A tyrosine on an accessible β-strand marks this site, offering a binder both backbone hydrogen bonds and an aromatic ring to lean against. It belongs to the target, a bacterial GIY-YIG domain-containing protein, of which the sequence here may be a single domain. All structures and binding outcomes below are computed, not measured.

Target sequence: MYYVYLLENQDDRSWYIGYSANLKQRVERHQKGDGARTTSRKQNWELIYYEAYKDEQDAKGRERFLKSGSGRKYLKKQLAHHLSSESLTL

Starting minibinder, 88 residues: QDEIEEIEVEQEVEEDGEKKTQKLIIRKYTTADGEVIFFVDPGEKNKEAFKNVVSLTVLIRKTKDGKSEVTITRKTKKGNVWTLTFVH

Here is the predicted structure of the unmutated complex.
Amino acid sequence: MYYVYLLENQDDRSWYIGYSANLKQRVERHQKGDGARTTSRKQNWELIYYEAYKDEQDAKGRERFLKSGSGRKYLKKQLAHHLSSESLTL
Amino acid sequence: QDEIEEIEVEQEVEEDGEKKTQKLIIRKYTTADGEVIFFVDPGEKNKEAFKNVVSLTVLIRKTKDGKSEVTITRKTKKGNVWTLTFVH
Repeated sequence: MYYVYLLENQDDRSWYIGYSANLKQRVERHQKGDGARTTSRKQNWELIYYEAYKDEQDAKGRERFLKSGSGRKYLKKQLAHHLSSESLTL
Repeated sequence: QDEIEEIEVEQEVEEDGEKKTQKLIIRKYTTADGEVIFFVDPGEKNKEAFKNVVSLTVLIRKTKDGKSEVTITRKTKKGNVWTLTFVH
């Protein structure tokens, strides 16, 4: 399985989208500051969403989509219940 | 050391007009730093549940009492969409 994942920073609610064939190891690296340059500058990252695919190219395509503006809109719709518990704007 | 807990959940699904009950094994990993990760491994314990599954989506929301609300969506080759939500 190939994973595309979303980390949410619990201090400022910012998002990080990444790809991995080993989700557990990759998330642990982000928490330790070894994950990526962007995530290493902040603490308190939480895994709130992921997708898994049998095909690596499908997962790579999803990574590109979710990193786009259209992908962000998609994620906001999928996470509407989570976002409503923090802040609701209609 | 990581802590690993297996959670068994039963789900009624429909395929080809027939209802059946599937068992789904979820692994909850609690890291030494207290981070909780929910994994749905398509491996040997979930072979039947993942037989025709092409994609998996997992959404995790922390509840006010410190538990996790986990939503698991499976999509099949035939276009079935099976959604399960539980709190743990």

The tyrosine is target Tyr50. In the starting model, the binder's fourth strand runs alongside it, with binder Leu56, Val58 and Ile60 pairing through their backbones with target Ala52, Tyr50 and Ile48. The binder's second and third strands face a target helix carrying Lys24, Val27, Glu28 and Gln31. Every edit is in the binder, and each candidate is compared with the parent sequence, meaning the best design up to that point.

Binder Glu35, on the third strand, rests against target Gln31 and hydrogen-bonds to it. What does p.Glu35Asn do?

Result: The edit is predicted to strengthen binding and enters the parent sequence. Asn35 still touches target Gln31 but lacks the hydrogen bond, so the contacts do not explain the gain. A shorter, neutral polar side chain may simply sit more comfortably here.

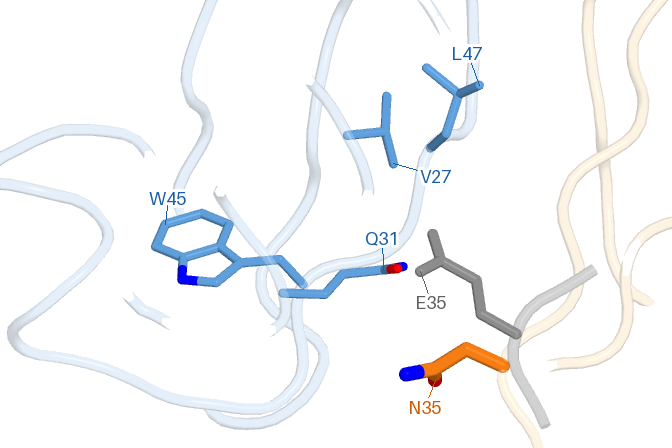
The p.Glu35Asn edit, with the old side chain in gray, the new one in orange, and target Val27, Gln31, Trp45 and Leu47 in blue. Each close-up shows one of several predicted models, with close polar atoms joined by dashes; the text goes by what most predictions agree on, which may be fewer bonds.

Binder Lys51 lies in a loop and only grazes target Lys54. What follows from reversing its charge with p.Lys51Asp?

Result: Computed binding stays about level, and the parent sequence stands. Asp51 is just as loosely associated with target Lys54, probably too loosely for the opposite charges to matter. Elsewhere, binder Ile60 gains contact with target Tyr50.

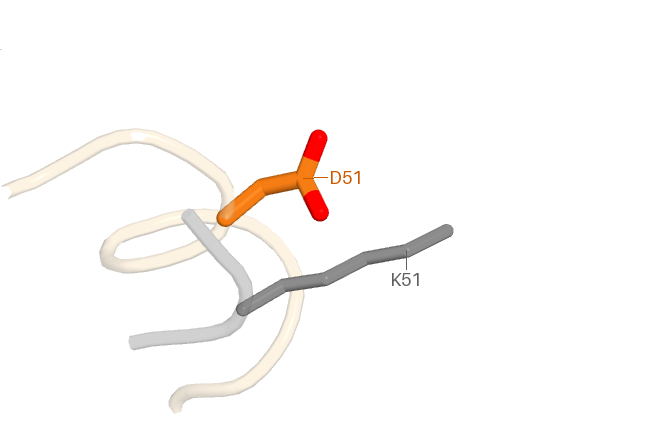
The p.Lys51Asp edit, with no target residue near enough to be drawn.

On the fourth strand, binder Ile60 lies against target Ile48 and pairs with its backbone. How does p.Ile60Leu fare?

Result: Predicted binding is essentially unchanged, so Ile60 stays. Leucine keeps the same contact and backbone hydrogen bond, suggesting that the branching of this side chain matters little.

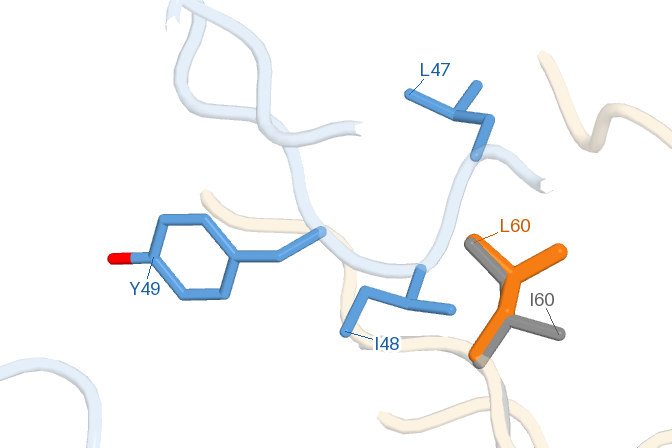
The p.Ile60Leu edit beside target Leu47, Ile48 and Tyr49.

What if binder Lys51, with its glancing approach to target Lys54, becomes small and neutral through p.Lys51Thr?

Result: Computed binding holds steady, and the edit is set aside. Thr51 also just skims target Lys54. With positive, negative and neutral residues faring alike, this loop position appears to contribute little.

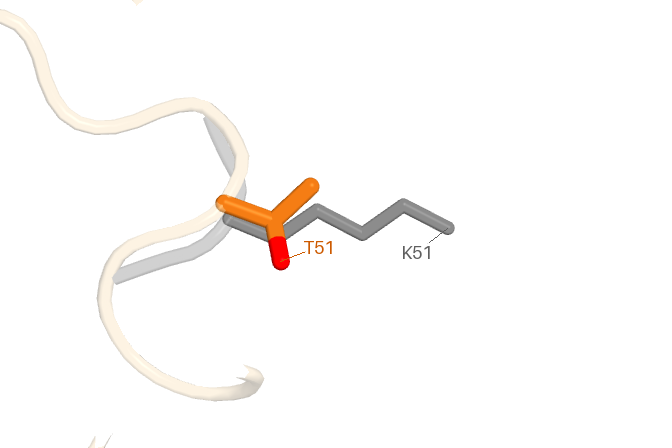
The p.Lys51Thr edit, with no target residue within drawing range.

Binder Ile37, on the third strand, makes a hydrophobic contact with target Val27. What happens with p.Ile37Asp?

Result: Computed binding goes up, and this candidate becomes the parent sequence. Asp37 gives up target Val27 and hydrogen-bonds to target Gln31, while binder Phe39 gains target Lys24 and Leu47 and leaves Tyr3. A short carboxylate can accept a hydrogen bond from a glutamine amide, which plausibly explains the gain, though the repacking may share in it.

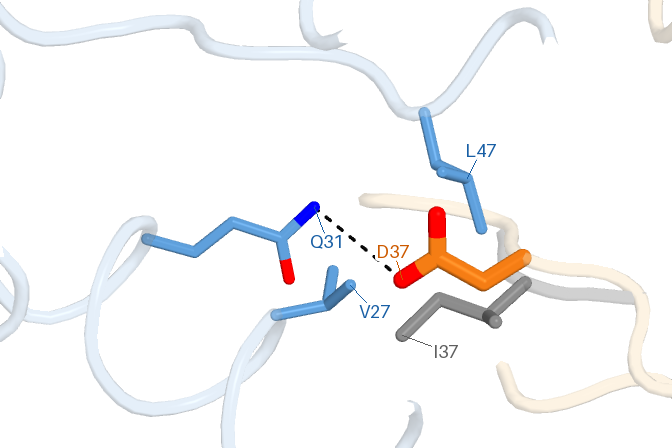
The p.Ile37Asp edit among target Val27, Gln31 and Leu47.

Binder Thr31, on the second strand, brushes target Gln31. What is the effect of p.Thr31Glu?

Result: The edit is predicted to weaken binding and is dropped. Binder Glu31 comes to the fringe of target Glu28 and Gln31 without forming a firm contact. Repulsion between the two glutamates is a likely cause.

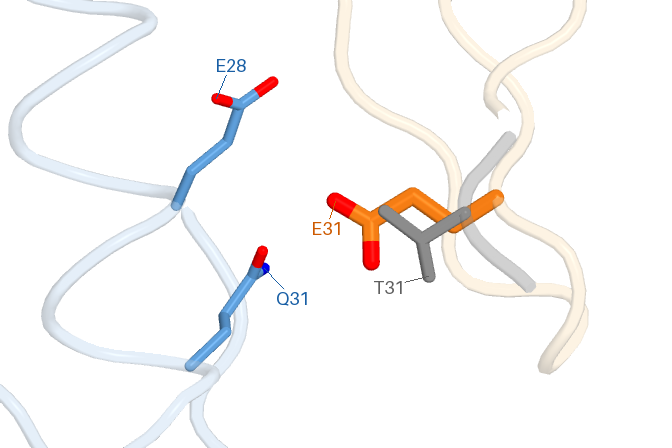
The p.Thr31Glu edit near target Glu28 and Gln31.

Binder Tyr29, also on the second strand, leans on target Lys24. Does removing its hydroxyl with p.Tyr29Phe matter?

Result: Little changes in computed binding, and the parent sequence keeps tyrosine. Phe29 meets target Lys24 as well, so the ring seems sufficient for this contact.

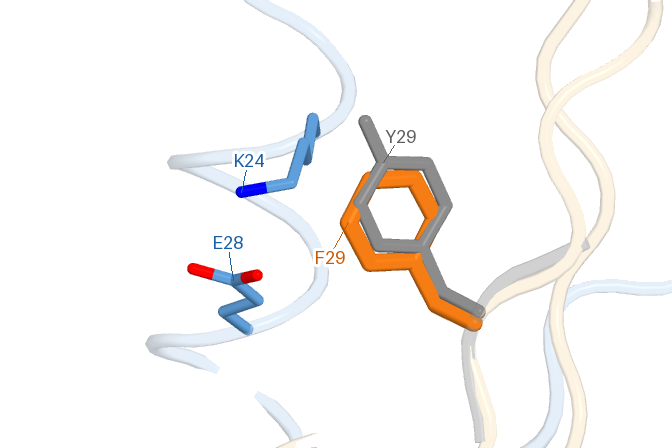
The p.Tyr29Phe edit with target Lys24 and Glu28.

Binder Lys64, in a loop, touches Thr89 near the end of the target chain. How does shortening it with p.Lys64Ser turn out?

Result: The candidate is predicted to bind about as well as the parent sequence and is not kept. Ser64 has no lasting target contact, and binder Ile60 loses touch with target Leu47. Neither contact appears to be worth much.

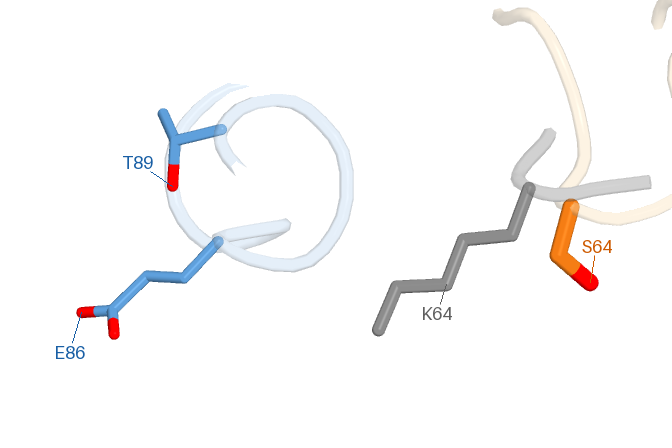
The p.Lys64Ser edit near target Glu86 and Thr89.

Binder Pro42 sits in a loop against target Met1. What comes of placing an aromatic ring there with p.Pro42Tyr?

Result: Computed binding is much the same, so proline remains. Tyr42 reaches target Lys54 as well as Met1, but binder Val54 loses its backbone hydrogen bond to target Lys54. The gain and loss may offset each other, or both may be minor.

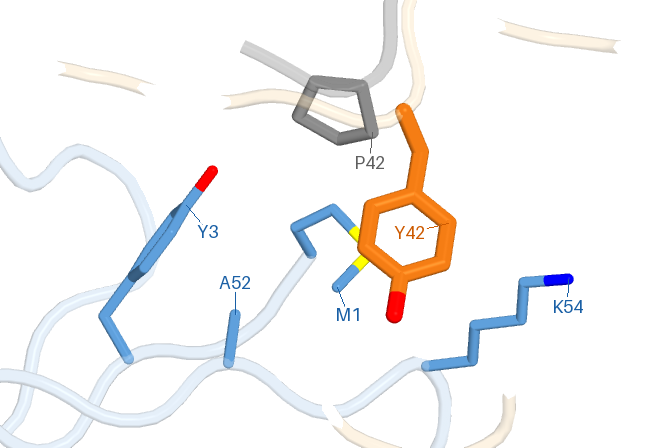
The p.Pro42Tyr edit with target Met1, Tyr3, Ala52 and Lys54.

Binder Asn35 rests on target Gln31, while binder Phe50, in a loop, makes faint contact with target Met1. What does p.Asn35Ile/p.Phe50Val do?

Result: Computed binding goes down sharply, and both edits are discarded. The binder shifts on the target: Ile35 now meets target Val27 and Glu28, and Val50 has no regular partner. Binder Phe39 loses target Leu23, Lys24 and Leu47. That lost packing probably accounts for much of the drop, but neither edit can be blamed alone.

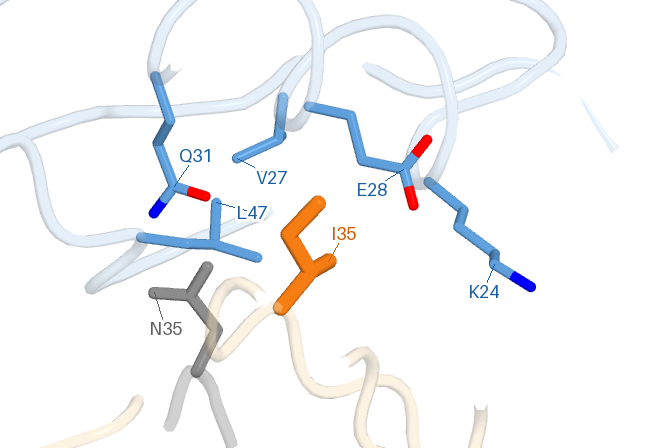
The p.Asn35Ile edit, with the old binder laid onto the new pose, beside target Lys24, Val27, Glu28, Gln31 and Leu47.

Binder Ile60 now touches target Leu47 and Ile48, pairing with the backbone of the latter. What does a longer, more flexible side chain do in p.Ile60Met?

Result: Predicted binding hardly moves, and isoleucine is retained. Met60 keeps those interactions and adds target Tyr50, while binder Asp37 picks up target Leu47. Isoleucine, leucine and methionine all fare alike, suggesting that their shared backbone pairing matters more than their shapes.

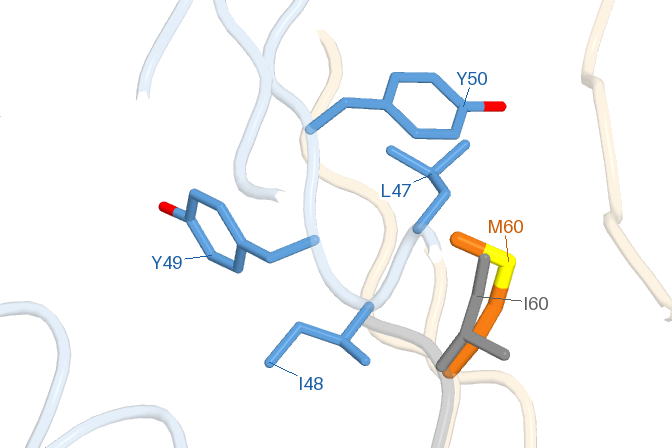
The p.Ile60Met edit along target Leu47, Ile48, Tyr49 and Tyr50.

Binder Val54, at the start of the fourth strand, shares a backbone hydrogen bond with target Lys54. What happens when p.Val54Gly removes its side chain?

Result: There is no clear change in computed binding, and valine stays. Gly54 loses the hydrogen bond and only skirts target Ala52, Tyr53 and Lys54. This end of the strand pairing can apparently loosen at little cost.

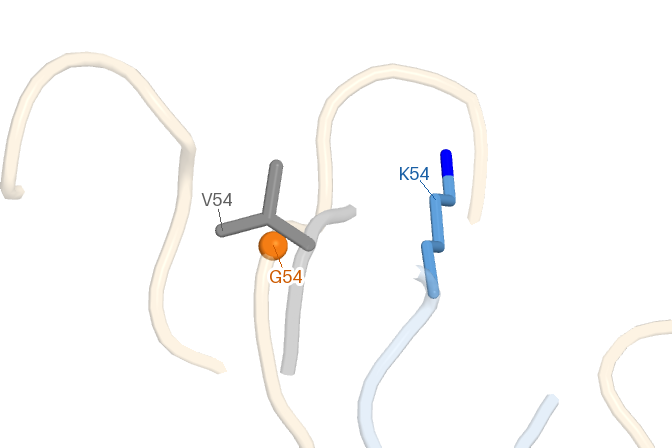
The p.Val54Gly edit opposite target Lys54.

Further along that strand, binder Leu56 covers target Ala52 and hydrogen-bonds to its backbone. How does p.Leu56Phe compare?

Result: The edit is predicted to strengthen binding greatly and joins the parent sequence. Phe56 keeps both interactions with target Ala52 and extends to target Met1, while binder Ile60 trades target Leu47 for Tyr50. The broad, flat ring probably covers this nonpolar patch more fully than leucine can.

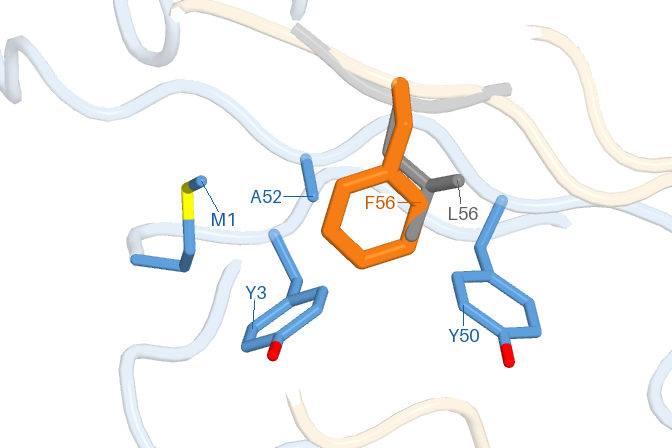
The p.Leu56Phe edit among target Met1, Tyr3, Tyr50 and Ala52.

Binder Arg27, on the second strand, has no consistent contact with the target. What does the charge reversal p.Arg27Glu bring?

Result: Computed binding remains about where it was, so the edit is not carried forward. Glu27 forms a salt bridge with target Lys24, binder Asn35 hydrogen-bonds to target Gln31, and binder Phe39 reaches target Val27. The added contacts do not explain the flat outcome, although surface salt bridges often do little more than repay the cost of displacing water.

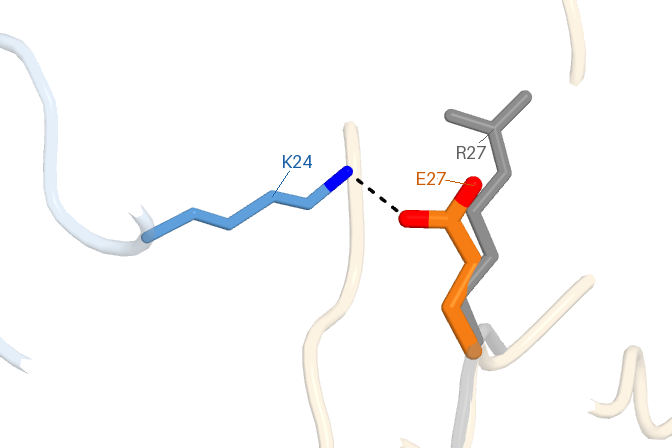
The p.Arg27Glu edit with target Lys24.

Binder Val58, in the middle of the fourth strand, sits against target Tyr50 and pairs with its backbone. What does one extra carbon do in p.Val58Ile?

Result: It is predicted to weaken binding severely, and valine is kept. Ile58 makes the same contacts, and the only loss is between binder Ile60 and target Tyr50, which hardly explains so large a fall. One possibility is that the space beside the tyrosine fits valine too closely to take more bulk.

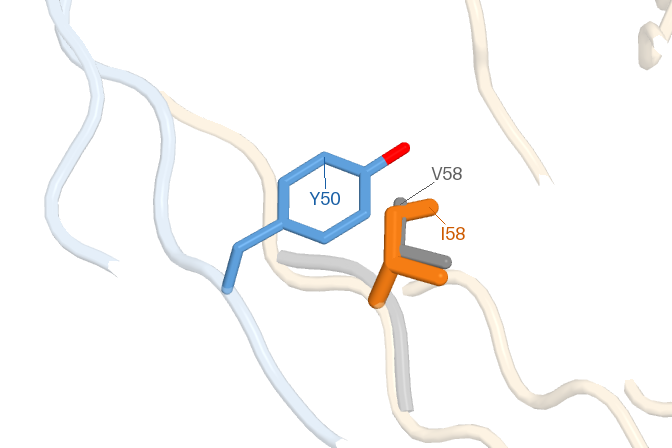
The p.Val58Ile edit against target Tyr50.

At opposite ends of the fourth strand, binder Val54 pairs with the backbone of target Lys54, and binder Lys62 lies along target Glu46 in a salt bridge. What is the outcome of p.Val54Phe/p.Lys62Arg?

Result: Predicted binding is comparable, and neither edit is adopted. Phe54 preserves the backbone bond, and Arg62 preserves the salt bridge with less packing. The pair seems to leave the main interactions intact.

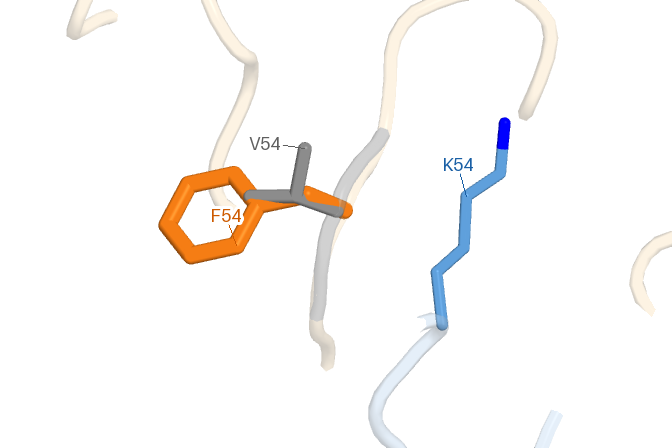
The p.Val54Phe edit beside target Lys54.

Binder Phe56 spans target Met1 and Ala52, with a backbone hydrogen bond to the alanine. What does p.Phe56Ile do?

Result: Computed binding goes down, so phenylalanine remains. Ile56 keeps the backbone bond and target Met1 but no longer covers Ala52, and binder Ile60 swings from target Tyr50 to Leu47. Leucine and isoleucine each cover only part of the patch, which suggests that the ring's advantage lies in bridging it.

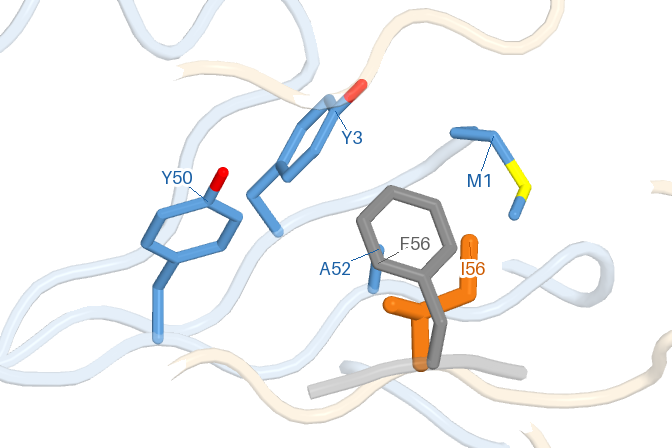
The p.Phe56Ile edit with target Met1, Tyr3, Tyr50 and Ala52.

Binder His88, on the sixth strand, makes no sustained contact with the target. Does p.His88Gln have an effect?

Result: Computed binding is practically unaltered, and the parent sequence stands. Gln88 also finds no partner, as expected for a position outside the interface.

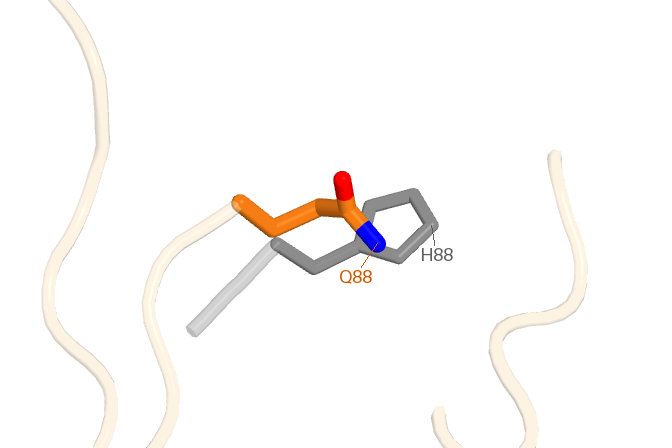
The p.His88Gln edit, with no target residue close enough to show.

Binder Tyr29 lies against target Lys24, and binder Asp33, in a loop, has no settled target contact. How does p.Tyr29Arg/p.Asp33Lys fare?

Result: The pair is predicted to strengthen binding, and both edits are kept. Arg29 lies along target Glu28 in a salt bridge and hydrogen-bonds to target Gln31, while Lys33 hydrogen-bonds to target Gln43. Binder Asn35 gains target Glu46, binder Asp37 touches target Leu47 and bonds to its backbone, and binder Ile60 loses target Tyr50. Positive charge probably complements the target's nearby glutamates, though the share of each edit is unknown.

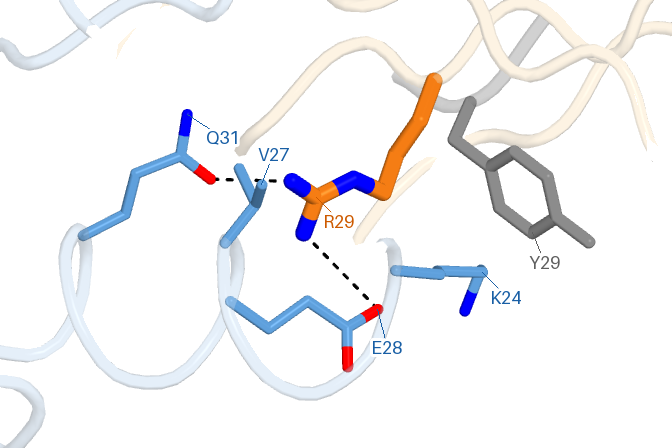
The p.Tyr29Arg edit facing target Lys24, Val27, Glu28 and Gln31.

This candidate is the best overall. It carries p.Tyr29Arg/p.Asp33Lys/p.Glu35Asn/p.Ile37Asp/p.Leu56Phe, its modelled interface is confident, and it is predicted to bind far more strongly than the starting design.

Final sequence: QDEIEEIEVEQEVEEDGEKKTQKLIIRKRTTAKGNVDFFVDPGEKNKEAFKNVVSFTVLIRKTKDGKSEVTITRKTKKGNVWTLTFVH

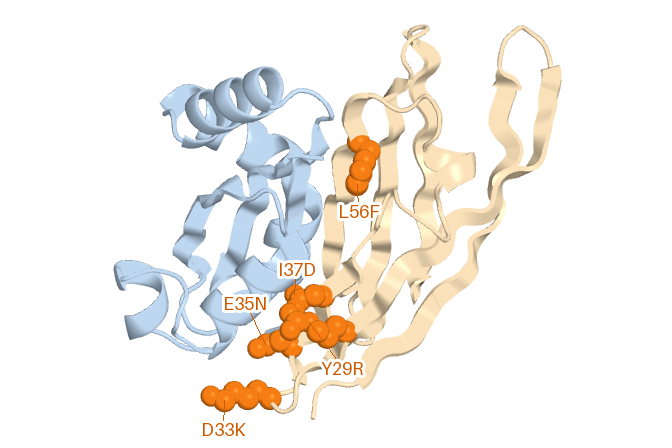
The whole final complex, with the target in pale blue, the binder in pale orange, and side chains that differ from the start as orange spheres.

The predictions favor a binder strand whose positions 56, 58 and 60 pair with target Ala52, Tyr50 and Ile48. Among the residues tried, position 56 does best with an aromatic ring spanning target Met1 and Ala52, position 58 prefers compact valine, and position 60 accepts several aliphatic shapes. Binder Phe39, never edited itself, appears to support this core by nestling against target Leu23, Lys24, Val27 and Leu47, and a basic residue at binder position 62 maintains the salt bridge to target Glu46.

Around target Glu28 and Gln31, the models favor polar binder residues: a neutral amide at 35, a short hydrogen-bond acceptor at 37, and arginine at 29 together with lysine at 33. The edits tried at binder positions 27, 42, 51, 54, 64 and 88 make little predicted difference, even when they add contacts. The changes the predictions advise against are glutamate at binder position 31, isoleucine at 56 or 58, and the combination of isoleucine at 35 with valine at 50.